Side-chain replacements in a minibinder against a Bacillota antitoxin

The target is a ribbon-helix-helix domain protein from Bacillota, the antitoxin component of a toxin-antitoxin system. The sequence used may be a single domain of it: MMEAIYTFNGKDITMNVCLQIRAVVNIIQEQLNLSFEDAMLEFYRSETYKTLQQTENALWAESPEFITDMFFAEREGREF

The starting binder has 88 residues: SELDKMSEEELKKKLKELLEKAKELKKEAEKYPDENDGFFDELFNYAVFFYNANIDKDPKKGVEILIPIVRLMELVLAKKKKKAAAAQ

This is the structural model for those sequences.
Amino acid sequence: MMEAIYTFNGKDITMNVCLQIRAVVNIIQEQLNLSFEDAMLEFYRSETYKTLQQTENALWAESPEFITDMFFAEREGREF
Amino acid sequence: SELDKMSEEELKKKLKELLEKAKELKKEAEKYPDENDGFFDELFNYAVFFYNANIDKDPKKGVEILIPIVRLMELVLAKKKKKAAAAQ
Repeated sequence: MMEAIYTFNGKDITMNVCLQIRAVVNIIQEQLNLSFEDAMLEFYRSETYKTLQQTENALWAESPEFITDMFFAEREGREF
Repeated sequence: SELDKMSEEELKKKLKELLEKAKELKKEAEKYPDENDGFFDELFNYAVFFYNANIDKDPKKGVEILIPIVRLMELVLAKKKKKAAAAQ
């Protein structure tokens, strides 16, 4: 029943992805002054979150600051 | 969304099911201790906290937040199990 873990070039990067999600949500919390719950929902609903789940694009390997900048560009309708 | 079509009773039932899933995952994770225990327990504590915060006030919001939390718990557990299998 458990879904397959995340891999990239044959490497198990599951914890990298999970920890990036937490790191990005924490930055969103700080920058928008939101609870964890509200920041997580904002991120979960975003195309940036979906892109992070698609491991072949290597977004998981960028800094949490880079991913968060992508989230805000999307939120503001800007190119990134 | 699918959640917009659900009654309050259906949403409460779904939210309760998600919490029960989180409890099952926690029980299973205890069989595979590793360095990710702290993060796993943090996720479980969020699941319980947000369940309690939303079950009577906003079960739709509760379901929306527990889905990604439970998904993260599943992924961390899958990693724990894979690590344990590799140690055999």

The target's site is mostly helical. It offers nonpolar surface at Met15, Cys18, Phe36, Met40 and Leu41, alongside the charges of Asp12, Arg22, Glu37, Asp38 and Arg45. The binder meets it mainly with helices 2 and 3.

All structures and binding outcomes here are computed rather than measured. Each variant is built on, and compared with, the best design so far, called the working design.

1. What does F50K do to the binder's affinity for the target? Result: It sharply lowers predicted affinity. Phe50, on binder helix 2, rests against the target's Phe36 and Glu37; with lysine there, no reliable complex is predicted. Although lysine could in principle pair with Glu37, that apparently cannot make up for losing the aromatic ring.

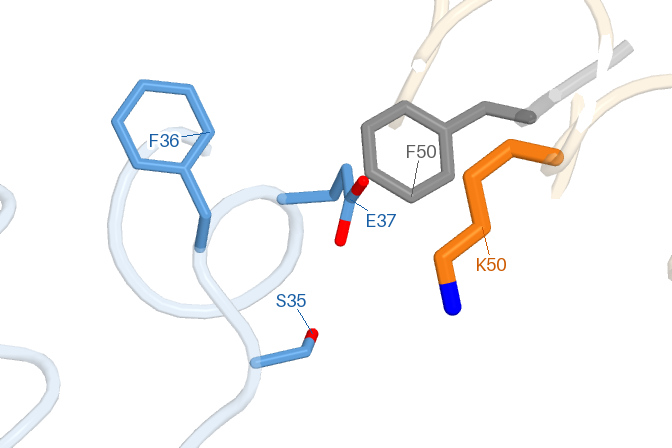
F50K beside target Ser35, Phe36 and Glu37, with the old side chain gray, the new one orange and target residues blue. In every panel, a dashed line is a polar contact in that particular model; a bond that most other predictions lack is treated as absent in the text.

2. Does the binder bind the target better with P68M/K82E? Result: No, predicted binding is worse. On helix 3, Met68 keeps proline's contacts with target Met40 and Tyr44 and also reaches Tyr49. Glu82, however, gives up lysine's packing on target Ile5 and turns a salt bridge with Asp12 into a meeting of negative charges. Repulsion is a plausible cause, but either replacement could contribute.

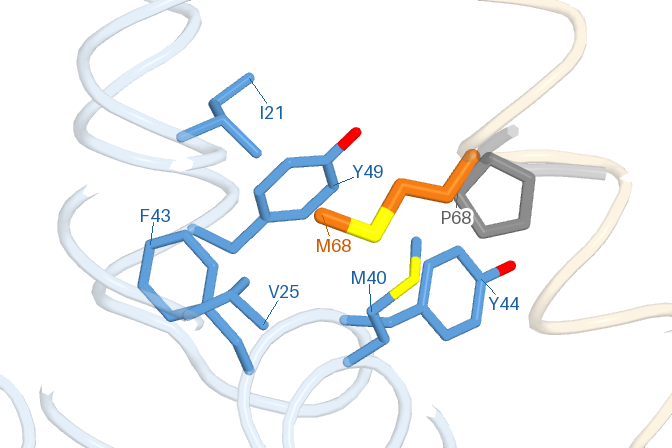
P68M among target residues including Met40, Tyr44 and Tyr49.

3. Is the N54V variant an improvement over the working design? Result: No, it is predicted to be a large step backward. Asn54 on helix 2 hydrogen-bonds to target Glu37. Valine's side chain cannot do so, and the variant has no dependable placement on the target, suggesting that this carboxylate needs a polar partner.

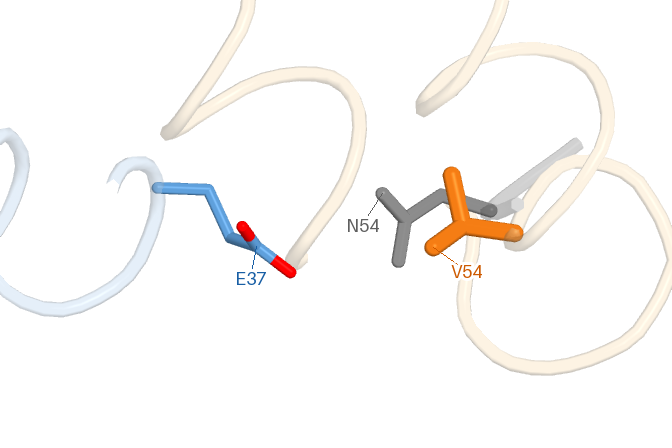
N54V beside target Glu37.

4. Would you expect P68I to destabilise the complex? Result: Yes, the modelled complex is greatly destabilised. Isoleucine lies against target Met40 and Tyr44 just as proline does, but the binder's Leu72 loses contact with target Ile21. The larger side chain may alter how helix 3 sits, though the contacts hardly explain so large a loss.

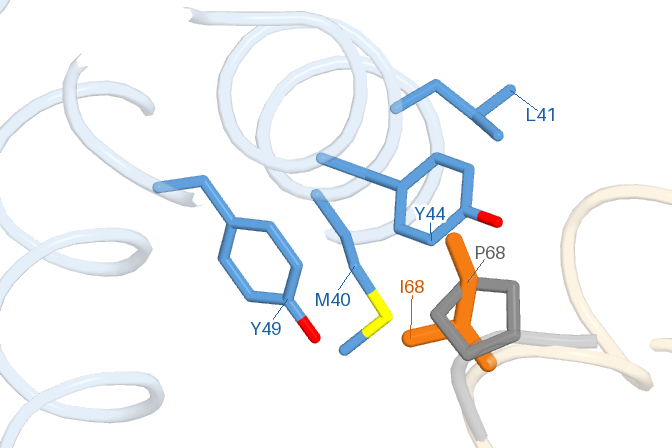
P68I with target Met40, Leu41, Tyr44 and Tyr49.

5. How, does Y46V change binding? Result: It severely erodes predicted binding. Tyr46 on helix 2 leans on target Phe36, and the valine variant finds no convincing bound position. Valine is probably too short to replace the ring, so hydrophobic character alone seems insufficient here.

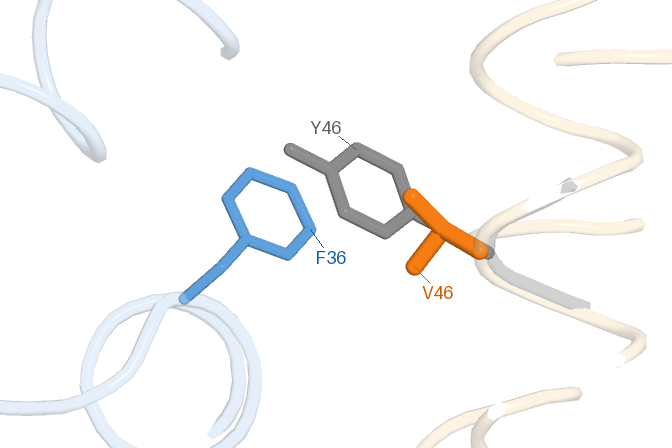
Y46V laid onto the working design's pose, beside target Phe36.

6. What does K61F/E74Y do to affinity? Result: Predicted affinity falls steeply. Lys61 on helix 3 runs along target Glu37 and Leu41 and forms a salt bridge with Asp38, whereas the binder's Glu74 has no lasting target contact. The variant cannot be placed reliably. Losing the positive charge beside an acidic patch is the likelier cause, but the replacements are not tested separately.

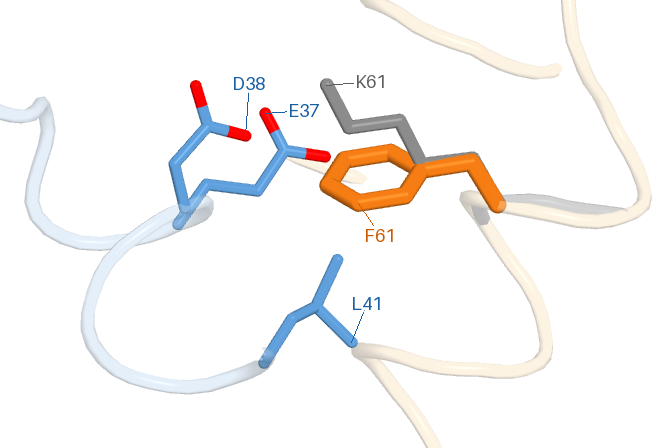
K61F laid onto the working design's pose, with target Glu37, Asp38 and Leu41.

7. Does the binder hold the target better with V76Y? Result: No, it is predicted to bind far worse. Val76 on helix 3 sits against target Met15, and with tyrosine no clear binding arrangement emerges. A space that suits a compact nonpolar side chain probably cannot accommodate the large ring.

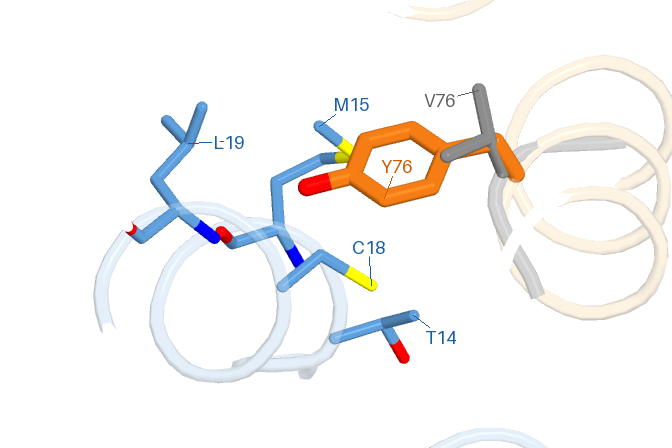
V76Y overlaid on the working design's pose, near target Thr14, Met15, Cys18 and Leu19.

8. Is E42D an improvement over the working design? Result: No, it is a major setback for predicted binding. Glu42 on helix 2 forms a salt bridge with target Arg22. Aspartate keeps the charge, yet the complex becomes uncertain. Being one methylene shorter, it may fail to reach the arginine, and it is also less favorable in a helix.

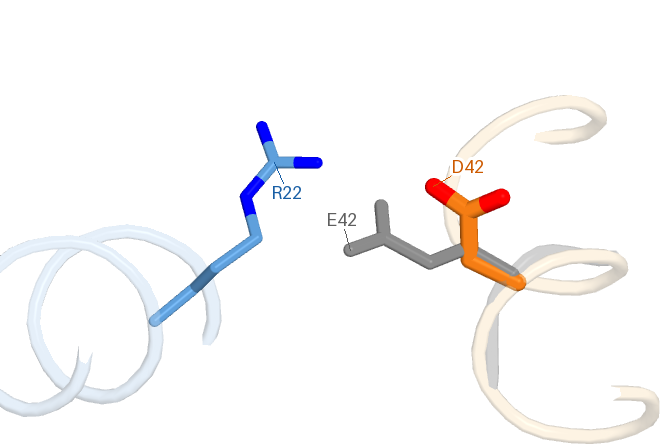
E42D overlaid on the working design's pose, beside target Arg22.

9. Would you expect P68Y/K79P to destabilise the complex? Result: Yes, strong destabilisation is predicted. In the working design, Pro68 meets target Met40 and Tyr44, while Lys79 lies against target Met15 and pairs with Asp12. The variant yields no trustworthy complex. Tyrosine may crowd the first site and proline may distort helix 3 at the second; their effects cannot be separated.

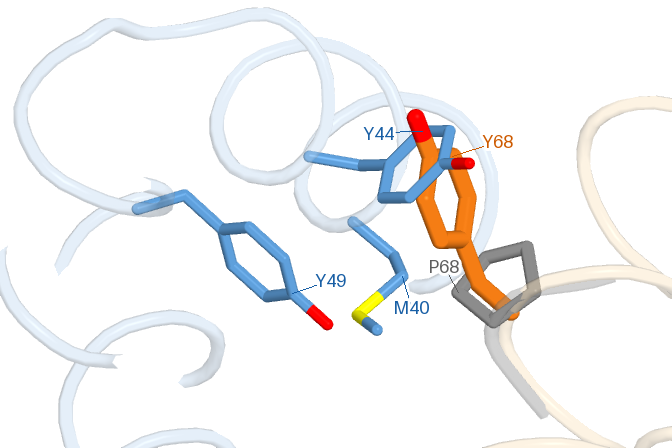
P68Y laid onto the working design's pose, with target Met40, Tyr44 and Tyr49.

10. How does F39M/I67Y change binding? Result: It greatly weakens predicted binding. Phe39 on helix 2 nestles among target Met15, Cys18, Leu19 and Arg22, while Ile67 on helix 3 only grazes target Tyr44. With both replaced, the binder has no well-defined position. Flexible methionine may fill the ring's place poorly, although added bulk at position 67 could also hurt.

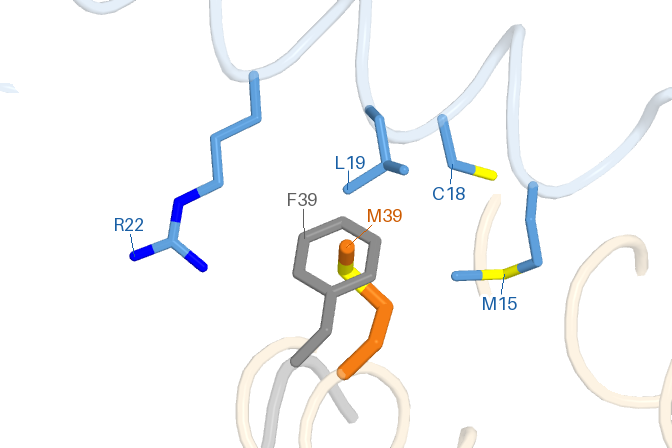
F39M among target Met15, Cys18, Leu19 and Arg22.

11. What does R71E do to affinity? Result: It raises predicted affinity substantially. Arg71 on helix 3 only brushes target Glu3 and Ala4. Glu71 instead lightly touches target Tyr44, and the binder's Leu75 gains packing against target Ala4. Removing the long arginine may let the target's N-terminal segment settle closer, though these modest changes explain the gain only partly. R71E is carried into the working design.

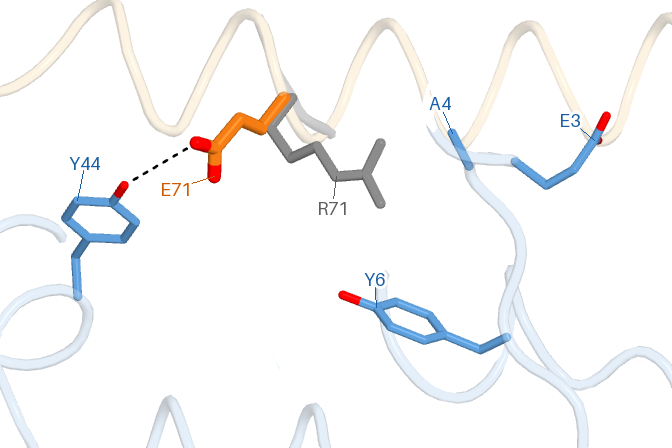
R71E with target Glu3, Ala4, Tyr6 and Tyr44.

12. Does the binder bind better with L75K added? Result: No, predicted binding is much worse. Leu75 on helix 3 contacts target Ala4, Tyr6, Thr14 and Cys18, and the lysine variant has no credible fit. Burying a charge among these uncharged residues is probably costly.

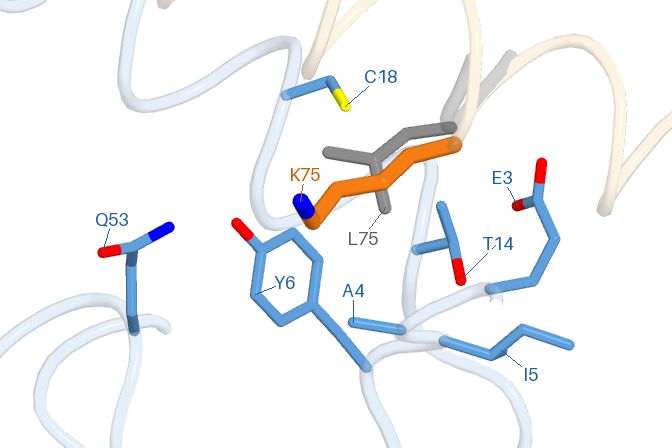
L75K among target residues including Ala4, Tyr6, Thr14 and Cys18.

13. Is F50T/L75Y an improvement over the working design? Result: No, it is predicted to fall far behind, with no reliable bound arrangement. Threonine removes the ring that meets target Phe36 and Glu37, while tyrosine adds bulk where Leu75 fits against target Ala4, Tyr6, Thr14 and Cys18. Too little side chain at one site, too much at the other, or both could be responsible.

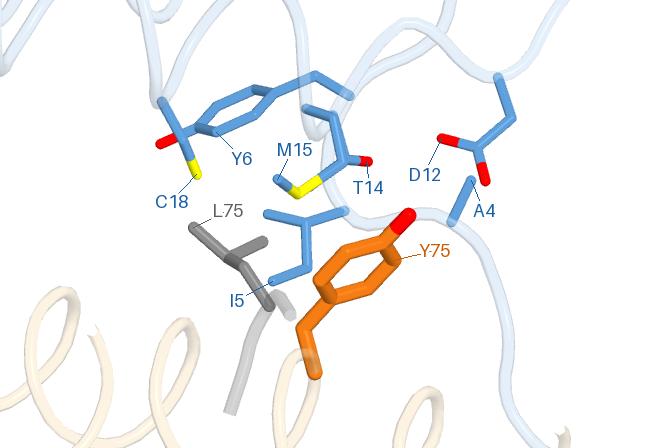
L75Y with nearby target residues including Ala4, Tyr6, Thr14 and Cys18.

14. Would you expect A53R/K79V to destabilise the complex? Result: No, the modelled complex is greatly stabilised. Ala53 on helix 2 has no consistent target contact, whereas Arg53 just reaches target Glu37. Val79 gives up lysine's salt bridge with target Asp12, keeps Met15 and adds Thr14. The binder's Glu71 also settles against target Tyr44. Charge attraction at 53 and compact packing at 79 may both help, but neither is isolated. Both join R71E in the working design.

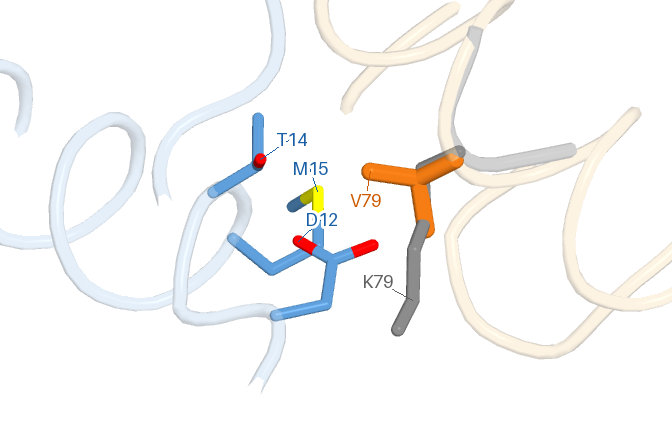
K79V beside target Asp12, Thr14 and Met15.

15. How does F49R change binding? Result: It leaves predicted binding about as it is. Neither phenylalanine nor arginine at this helix 2 position keeps in contact with the target, which probably explains why so drastic a chemical change matters so little. The working design retains Phe49.

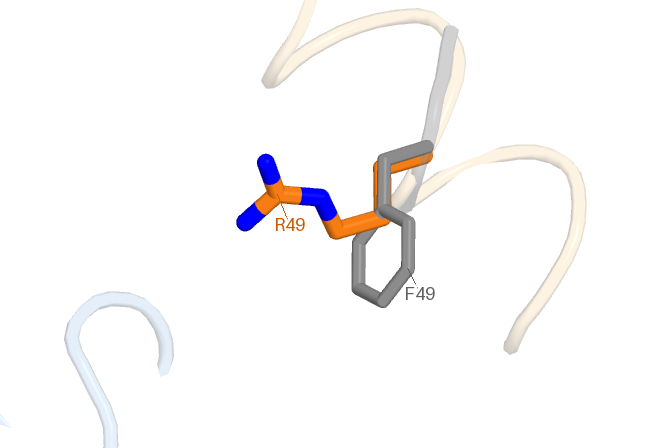
F49R, with no target residue close enough to be drawn.

16. What does F39R do to affinity? Result: It lowers predicted affinity drastically. Phe39 now lies against target Met15, Cys18 and Arg22, and with arginine the binder's placement becomes uncertain. The replacement removes a nonpolar ring and would bring a positive charge near Arg22, both probably unfavorable.

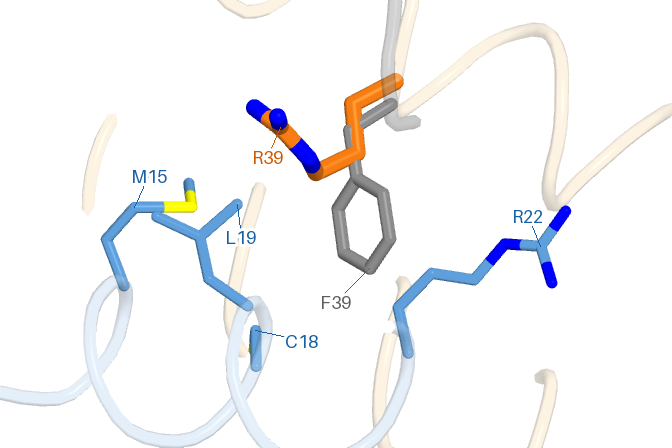
F39R among target Met15, Cys18, Leu19 and Arg22.

17. Does the binder bind better with E64Y/L75M? Result: No, it is predicted to bind far worse. On helix 3, Tyr64 rests on target Leu41 and Arg45 but forfeits glutamate's salt bridge with Arg45. Met75 keeps leucine's partners and adds target Met2 and Val17. Elsewhere, binder Ala78 gains target Ile5, while binder Lys61 and Glu71 lose their packing on Leu41 and Tyr44, respectively. The lost charge pair or a shifted helix may outweigh the added contacts; neither replacement can be blamed alone.

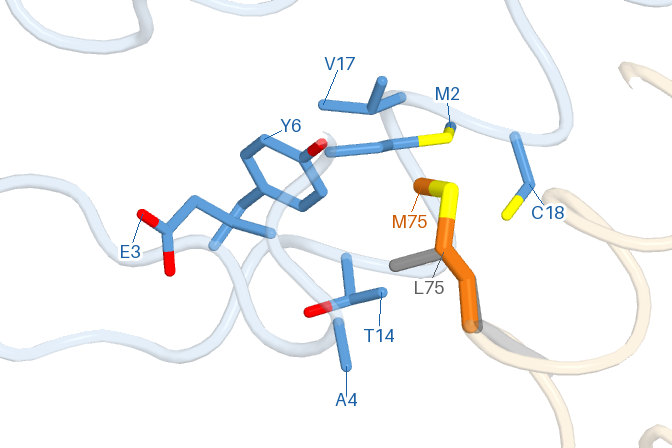
L75M among target residues including Met2, Ala4, Tyr6, Thr14, Val17 and Cys18.

The best design overall carries A53R/R71E/K79V and is predicted to bind far better than the start: SELDKMSEEELKKKLKELLEKAKELKKEAEKYPDENDGFFDELFNYAVFFYNRNIDKDPKKGVEILIPIVELMELVLAVKKKKAAAAQ

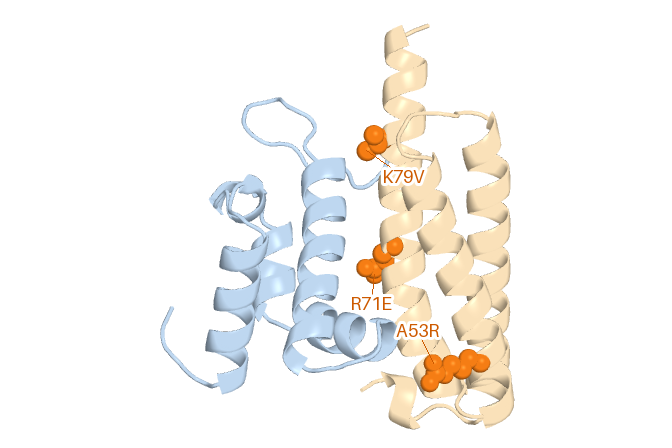
The final complex, with the target pale blue, the binder pale orange and the side chains that differ from the start as orange spheres.

On binder helix 2, the predictions favor aromatic rings: Phe39 against target Met15, Cys18 and Arg22, and Tyr46 and Phe50 against target Phe36. They also favor well-matched polar partners, with Glu42 reaching target Arg22 and Asn54 hydrogen-bonding to target Glu37.

On helix 3, they favor modestly sized nonpolar residues: Pro68 against target Met40 and Tyr44, Leu75 among Ala4, Tyr6, Thr14 and Cys18, and Val76 against Met15. Glutamate is preferred to arginine at binder position 71 and hydrogen-bonds to target Tyr44 in the final complex. The binder's Val79 and Arg53 are favored as a pair. Its Lys61, Glu64 and Lys82 complement target Asp38, Arg45 and Asp12, respectively, though the case for keeping them rests on double replacements.

The predictions argue against shortening the side chains that span the interface, crowding positions 68 and 76, or putting charges at 39, 50 and 75. Close fit and suitable chemistry appear to matter more to this target than simply touching more of its surface.